A phenylalanine on a helix near the C-terminus marks this site on 2,3,4,5-tetrahydropyridine-2,6-dicarboxylate N-acetyltransferase. The binder is a 118-residue nanobody, numbered sequentially along its chain rather than by an antibody scheme. Nothing here has been assayed: structures and effects on binding alike are a model's predictions.

Target sequence: MEQTYSFAGHSPSVAEDAWLAPGAAVIGRATLAARTAVWFNAVVRADAETISIDEESNIQDGCALHADPGAPLTVGKRVSVGHNAVLHGCTVEDDVLIGMGATVMNHARIGTGSIVAAGALVTEGTQIPPNSLVAGVPGKVRRETTEQEREAIGFNAAGYVALMEQYRG

Starting nanobody: QVQLQESGGGLVQPGGSLRLSCAASGSISNINIMGWYRQVPGKERELVATIYINDRTKFADSARGRFTISRGNAKNTVYLQMNNLKPEDTAVYYCWSFKMFAFAAGTWGQGTQVTVSS

Computed backbone of the complex, before any changes:
């Protein structure tokens, strides 16, 4: 079964050392940089706008990534996007962790070093400063992230790269 | 909870070698990364070496070429082989481990002293 799909004359650009798990699908104007992974049953659908996922980021099981016209979706380096998260037309800066089941809407920005807690809803246009812990529906900054939490973001991303490489075998 | 037990520290002359070991016990499933930090009193800790679940390794510049990190036959043990030791390698060496999905800082051992002096 194919995992990359062309749409309207555009095909995904997937780095040689990136990985698409069984059931993952990537469509259209999507760019997956080096050592990225799209995990089981996750969908990256760039049929209306561009989606870019930068180096060593992971899009975990069941995630849905989409972007409306005028709202490109960008995911920075060393980002972990937790199981069943939804990213829609937003900007996620480097070294961010998106908790499982969180939703980040059009034109929201998640600043570097931040953690979006599991199940949080970051509403359209919300600008989250660097080093923020965001939680709730709607998502609010609860405090700054600690140095230990920011270190864990980096190690989590690196750990997912190592795990992906085991799957590739 | 994970417990980490270091061993192998001690006093050694410049140019000598030491092998540190770290055994993990307790809730050890899903440990993805293990490694070593060191700390000189009054300074920030320094990452020395890491080994990932896929056996890839990374080293600080100060350790590259002189230190190696390896995993024991049991996946819960790692070794730091330190060769051609220099006085500036004198520090407390901490074993460290990280589980994915925890959202918490990694787990530290209690440390083992390495002293390099004539």
């Amino acid at each position: 079964m194919e995992q990359t799909y062309s749409f309207a004359g555009h095909s995904p650009s997937v780095a040689e050392d990136a990985w698409l798990a069984p059931g993952a699908a990537v469509i259209g104007r999507a760019t997956l940089a080096a050592r990225t992974a799209v995990w089981f049953n996750a969908v990256v659908r760039a049929d209306a706008e561009t989606i870019s996922i930068d180096e060593e980021s992971n899009i975990q099981d069941g995630c849905a990534l989409h972007a409306d016209p005028g709202a490109p979706l960008t995911v920075g380096k060393r980002v972990s996007v937790g199981h069943n998260a939804v990213l829609h037309g937003c900007t996620v800066e480097d070294d961010v962790l998106i908790g499982m089941g969180a939703t980040v809407m059009n034109h929201a920005r998640i600043g570097t070093g931040s953690i979006v807690a599991a199940g949080a809803l970051v509403t359209e246009g919300t600008q989250i400063p660097p080093n923020s812990l965001v939680a709730g529906v709607p998502g609010k900054v609860r405090r700054e992230t600690t140095e230990q939490e920011r270190e864990a973001i980096g190690f989590n991303a690196a750990g997912y790269v190592a795990l992906m490489e085991q799957y590739r075998g | 909870q994970v417990q980490l037990q270091e061993s192998g520290g001690g006093l050694v002359q410049p140019g000598g070698s030491l092998r540190l070991s770290c055994a993990a016990s307790g809730s050890i499933s899903n440990i993805n990364i293990m490694g070593w930090y060191r700390q000189v009193p009054g300074k920030e800790r320094e990452l020395v070496a890491t080994i990932y679940i896929n056996d890839r390794t990374k080293f600080a510049d100060s350790a590259r070429g002189r230190f190696t990190i390896s995993r024991g036959n049991a996946k819960n043990t790692v070794y730091l082989q330190m060769n051609n030791l220099k006085p500036e390698d004198t520090a407390v060496y901490y074993c460290w481990s990280f589980k994915m999905f925890a959202f918490a800082a990694g787990t530290w051992g209690q440390g083992t002293q390495v002293t390099v002096s004539s």

At the start, binder Ile33, Trp96 and Phe98 gather around that phenylalanine, target Phe155. CDR2 meets the helix between target Ala158 and Gln166, while CDR3 also reaches target Tyr160 and the loop residue Leu97. Each candidate is made from the baseline, the best design so far, and compared with it.

In silico, Y52G/R56K should lower affinity. In the baseline, CDR2's Tyr52 covers target Ala158 and Ala162, and binder Arg56 forms a salt bridge with target Glu165. The candidate has no reliable pose. Lysine keeps the charge, so the lost ring is a plausible cause, but the edits are not separated.

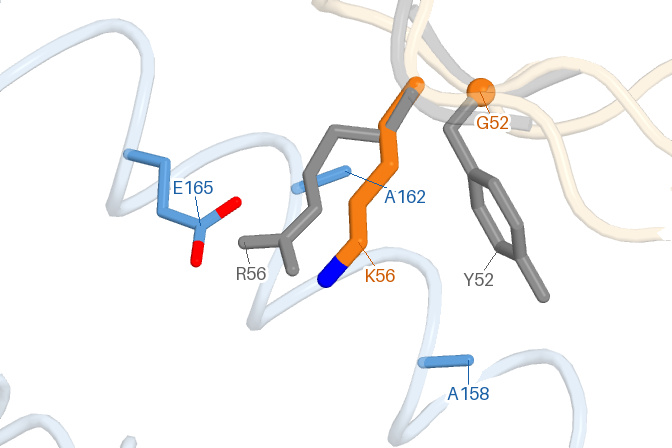
Y52G/R56K laid onto the baseline pose, with old side chains gray, new ones orange and target Ala158, Ala162 and Glu165 blue. In every panel, a dashed line is a polar contact in that particular model; the text goes by what most predictions agree on, which may be fewer bonds.

I53T/R56L leaves the binder's predicted hold far looser than the baseline's. Binder Ile53, in CDR2, rests against target Ala162 and Gln166. Threonine is smaller and more polar, and leucine at 56 cannot pair with target Glu165. Either could contribute, and the model finds no convincing placement.

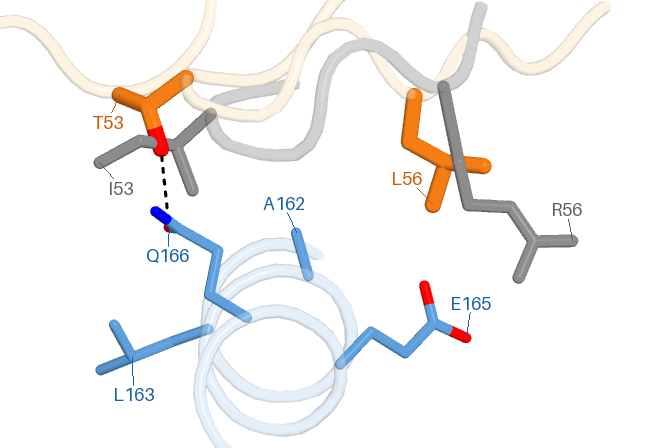
I53T/R56L beside target Ala162, Leu163, Glu165 and Gln166.

In the F98S variant, modelled binding is far weaker than in the baseline. This CDR3 phenylalanine lies across target Ala152, Phe155 and Asn156. Serine probably leaves a gap in the aromatic cluster, although the pose is too uncertain to show it.

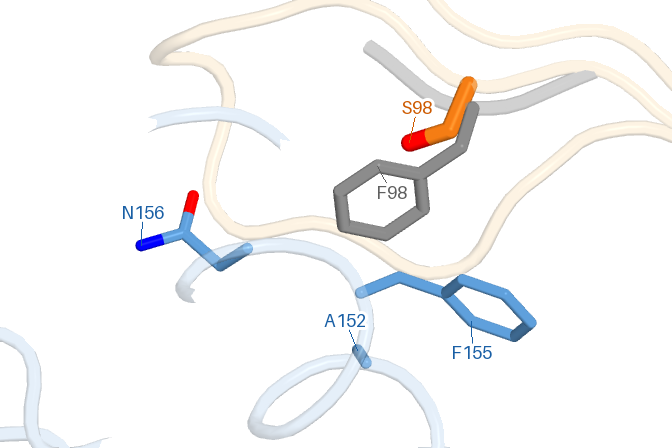
F98S laid onto the baseline pose, with target Ala152, Phe155 and Asn156.

I53L/F101Y is predicted to lower affinity. Leucine moves the branch point of the side chain facing target Ala162 and Gln166, and tyrosine adds a hydroxyl to the CDR3 ring touching target Tyr160. Without a dependable pose, contacts do not explain the cost of these conservative edits.

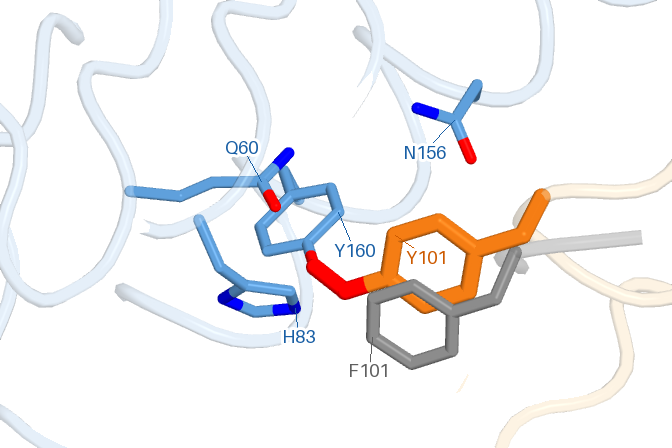
F101Y among target Gln60, His83, Asn156 and Tyr160.

N54Q/A105V leaves the computed hold much looser. CDR2's Asn54 touches target Ala162 and hydrogen-bonds to Glu165, while CDR3's Ala105 sits against target Gln148. Both replacements are larger and may fit poorly, but the candidate cannot be placed with confidence.

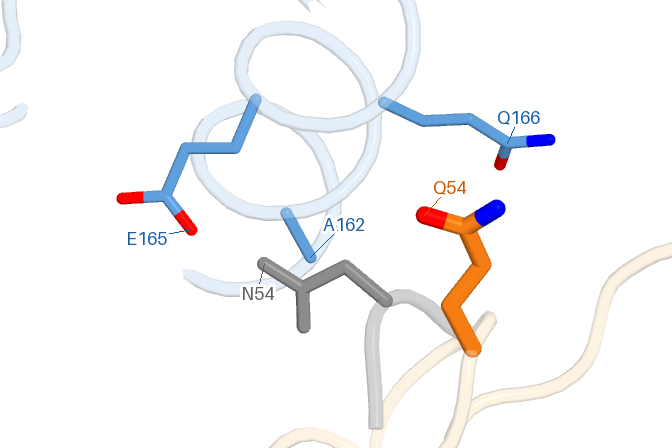
N54Q near target Ala162, Glu165 and Gln166.

With N32D/I53D, binding is expected to be weaker than in the baseline. CDR1's Asn32 lies against target Gly159, and binder Ile53 against target Ala162 and Gln166. No clear pose emerges. Added carboxylates may be costly to bury on a helix that already carries acidic residues.

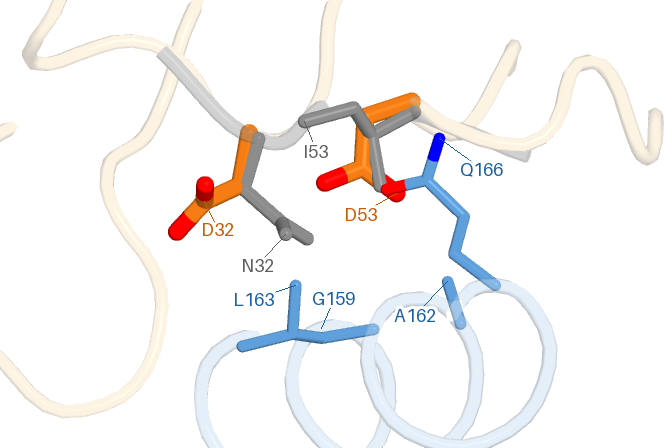
N32D/I53D laid onto the baseline pose, with target Gly159, Ala162, Leu163 and Gln166.

In silico, Y52I should sharply lower affinity. Binder Tyr52 offers a flat ring to the small side chains of target Ala158 and Ala162. Branched isoleucine yields no settled pose, suggesting that hydrophobicity alone is insufficient here.

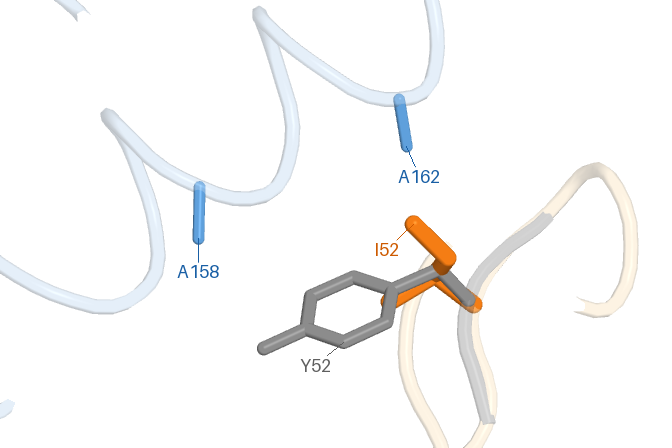
Y52I laid onto the baseline pose, with target Ala158 and Ala162.

I53V/N54R leaves the predicted grip far looser. Valine shortens the side chain beside target Ala162 and Gln166, and arginine replaces a compact hydrogen-bond partner of target Glu165. Arginine could pair with that glutamate in principle, but no trustworthy pose supports this.

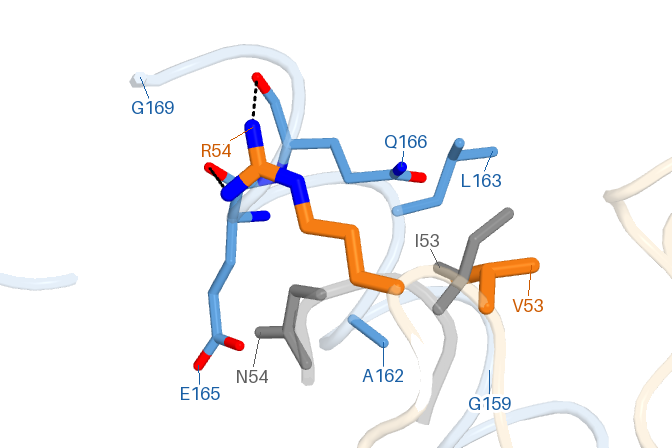
I53V/N54R with nearby target residues, including Ala162, Glu165 and Gln166.

In the I53S/A104G variant, modelled binding is stronger than in the baseline. Binder Ser53 trades isoleucine's packing for a hydrogen bond to target Gln166, which binder Asn54 now also touches. In CDR3, Ala104 only grazes target Ala152, and glycine makes no lasting contact. The new hydrogen bond may explain the gain, though greater loop freedom could contribute. Both edits enter the baseline.

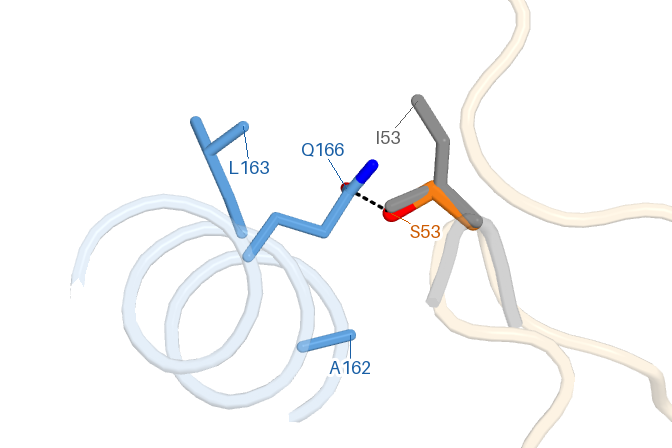
I53S beside target Ala162, Leu163 and Gln166.

Y52H is predicted to lower affinity greatly. Binder Tyr52 now spans target Ala158, Gly159 and Ala162, whereas histidine gives no reliable placement. Its smaller, more polar ring probably covers this nonpolar patch poorly.

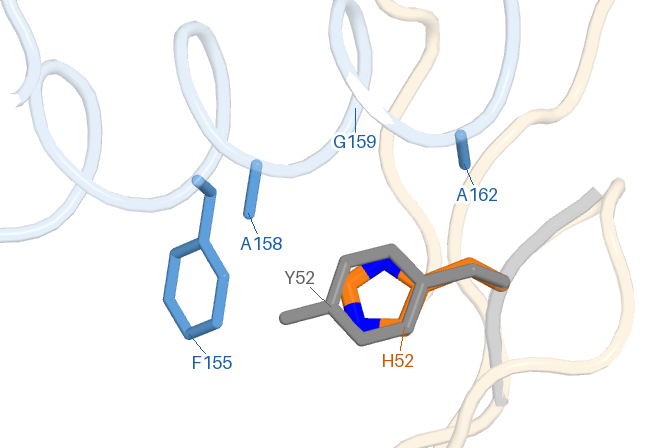
Y52H laid onto the baseline pose, with target Phe155, Ala158, Gly159 and Ala162.

M100L/F103T leaves the computed hold tighter. In CDR3, Leu100 keeps methionine's contacts with target Gly159 and Tyr160 and exchanges Leu163 for Asn156. Binder Thr103 retains target Ile115 but loses Leu97, and binder Ala105 regains target Gln148. The loop may seat better, though neither edit can be credited alone. Both are carried forward.

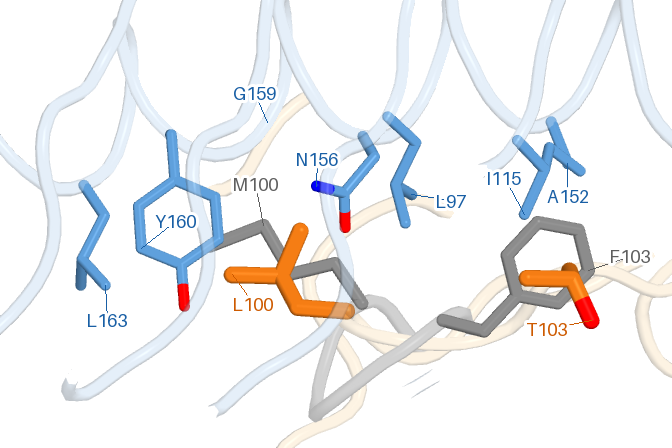
M100L/F103T with nearby target residues, including Leu97, Ile115, Asn156 and Tyr160.

In the F101G variant, predicted binding is stronger than in the baseline. The ring's contacts with target His83 and Tyr160 disappear, but the backbone hydrogen bond to target Asn156 persists, and binder Ala102 gains a backbone bond to that residue. Glycine plausibly lets the main chain settle into a better position. The edit is kept.

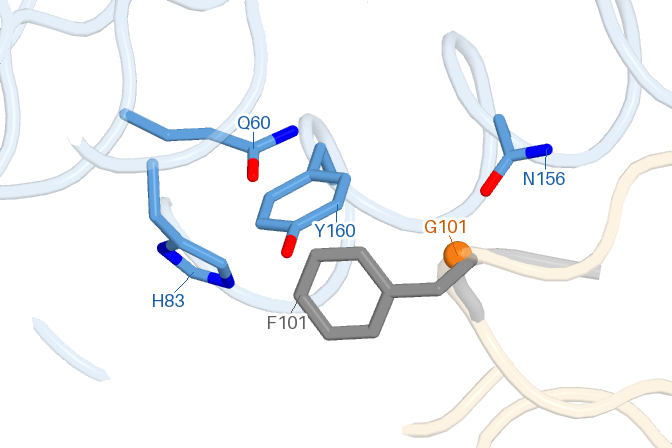
F101G among target Gln60, His83, Asn156 and Tyr160.

In silico, Y52K/T103V should lower affinity substantially. Lysine puts a flexible, charged chain where the binder's ring covers target Ala158, Gly159 and Ala162. Valine removes the hydroxyl of binder Thr103, which now touches target Leu97 as well as Ile115. The pose is unresolved; earlier results make Y52K the likelier cause without clearing T103V.

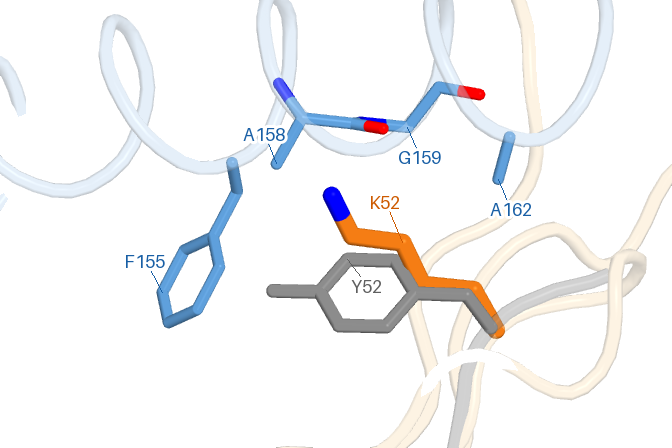
Y52K laid onto the baseline pose, with target Phe155, Ala158, Gly159 and Ala162.

Y52F leaves the predicted hold about as it was. Phenylalanine still covers target Ala158 and Ala162, though the Gly159 contact lapses. The ring therefore seems to matter more than the hydroxyl. The baseline keeps Tyr52.

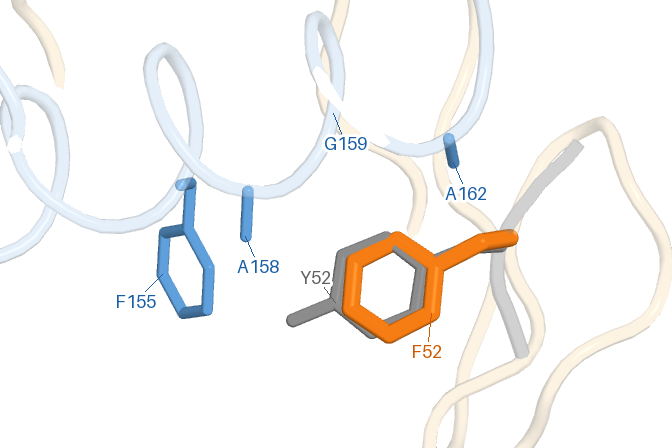
Y52F beside target Phe155, Ala158, Gly159 and Ala162.

With T50I/G101E, modelled binding is far weaker than in the baseline. CDR2's Thr50 only brushes target Phe155, binder Gly101 bonds to target Asn156, and neither replacement holds a steady contact. The pose shifts, separating binder Leu47 from target Phe155 and binder Tyr52 from target Gly159, and breaking the backbone bond from binder Ala102 to target Asn156. Glutamate may disrupt the CDR3 turn, but T50I could share responsibility.

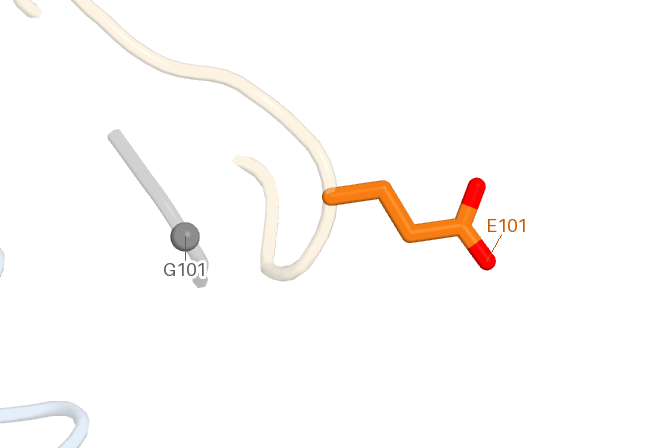
G101E, with the baseline binder laid onto the new pose.

The best design carries I53S/M100L/F101G/F103T/A104G. It has a confidently modelled interface and is predicted to bind far better than the start.

Final nanobody: QVQLQESGGGLVQPGGSLRLSCAASGSISNINIMGWYRQVPGKERELVATIYSNDRTKFADSARGRFTISRGNAKNTVYLQMNNLKPEDTAVYYCWSFKLGATGAGTWGQGTQVTVSS

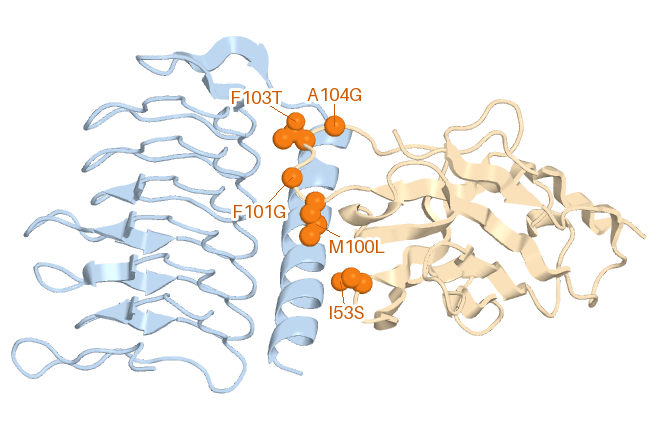
The final complex, with the target pale blue, the binder pale orange and side chains that differ from the start as orange spheres.

The predictions favor a hydrophobic cluster around target Phe155, built from binder Ile33, Leu47, Trp96 and Phe98; of these, only Phe98 is probed, and serine there is very costly. Binder position 52 needs a tyrosine or phenylalanine ring over target Ala158 and Ala162, rather than isoleucine or histidine. Target Glu165 and Gln166 suit the polar set of binder Ser53, Asn54 and Arg56, although the evidence there comes from paired edits.

In CDR3, the favored arrangement has Leu100 against the helix, Thr103 by target Leu97 and Ile115, small residues at 104 and 105, and glycine at 101, with backbone hydrogen bonds to target Asn156. The predictions argue against stripping the rings at binder 52 and 98 and, less certainly, against longer side chains at 54, replacing Arg56, or adding acidic residues at 32, 53 or 101.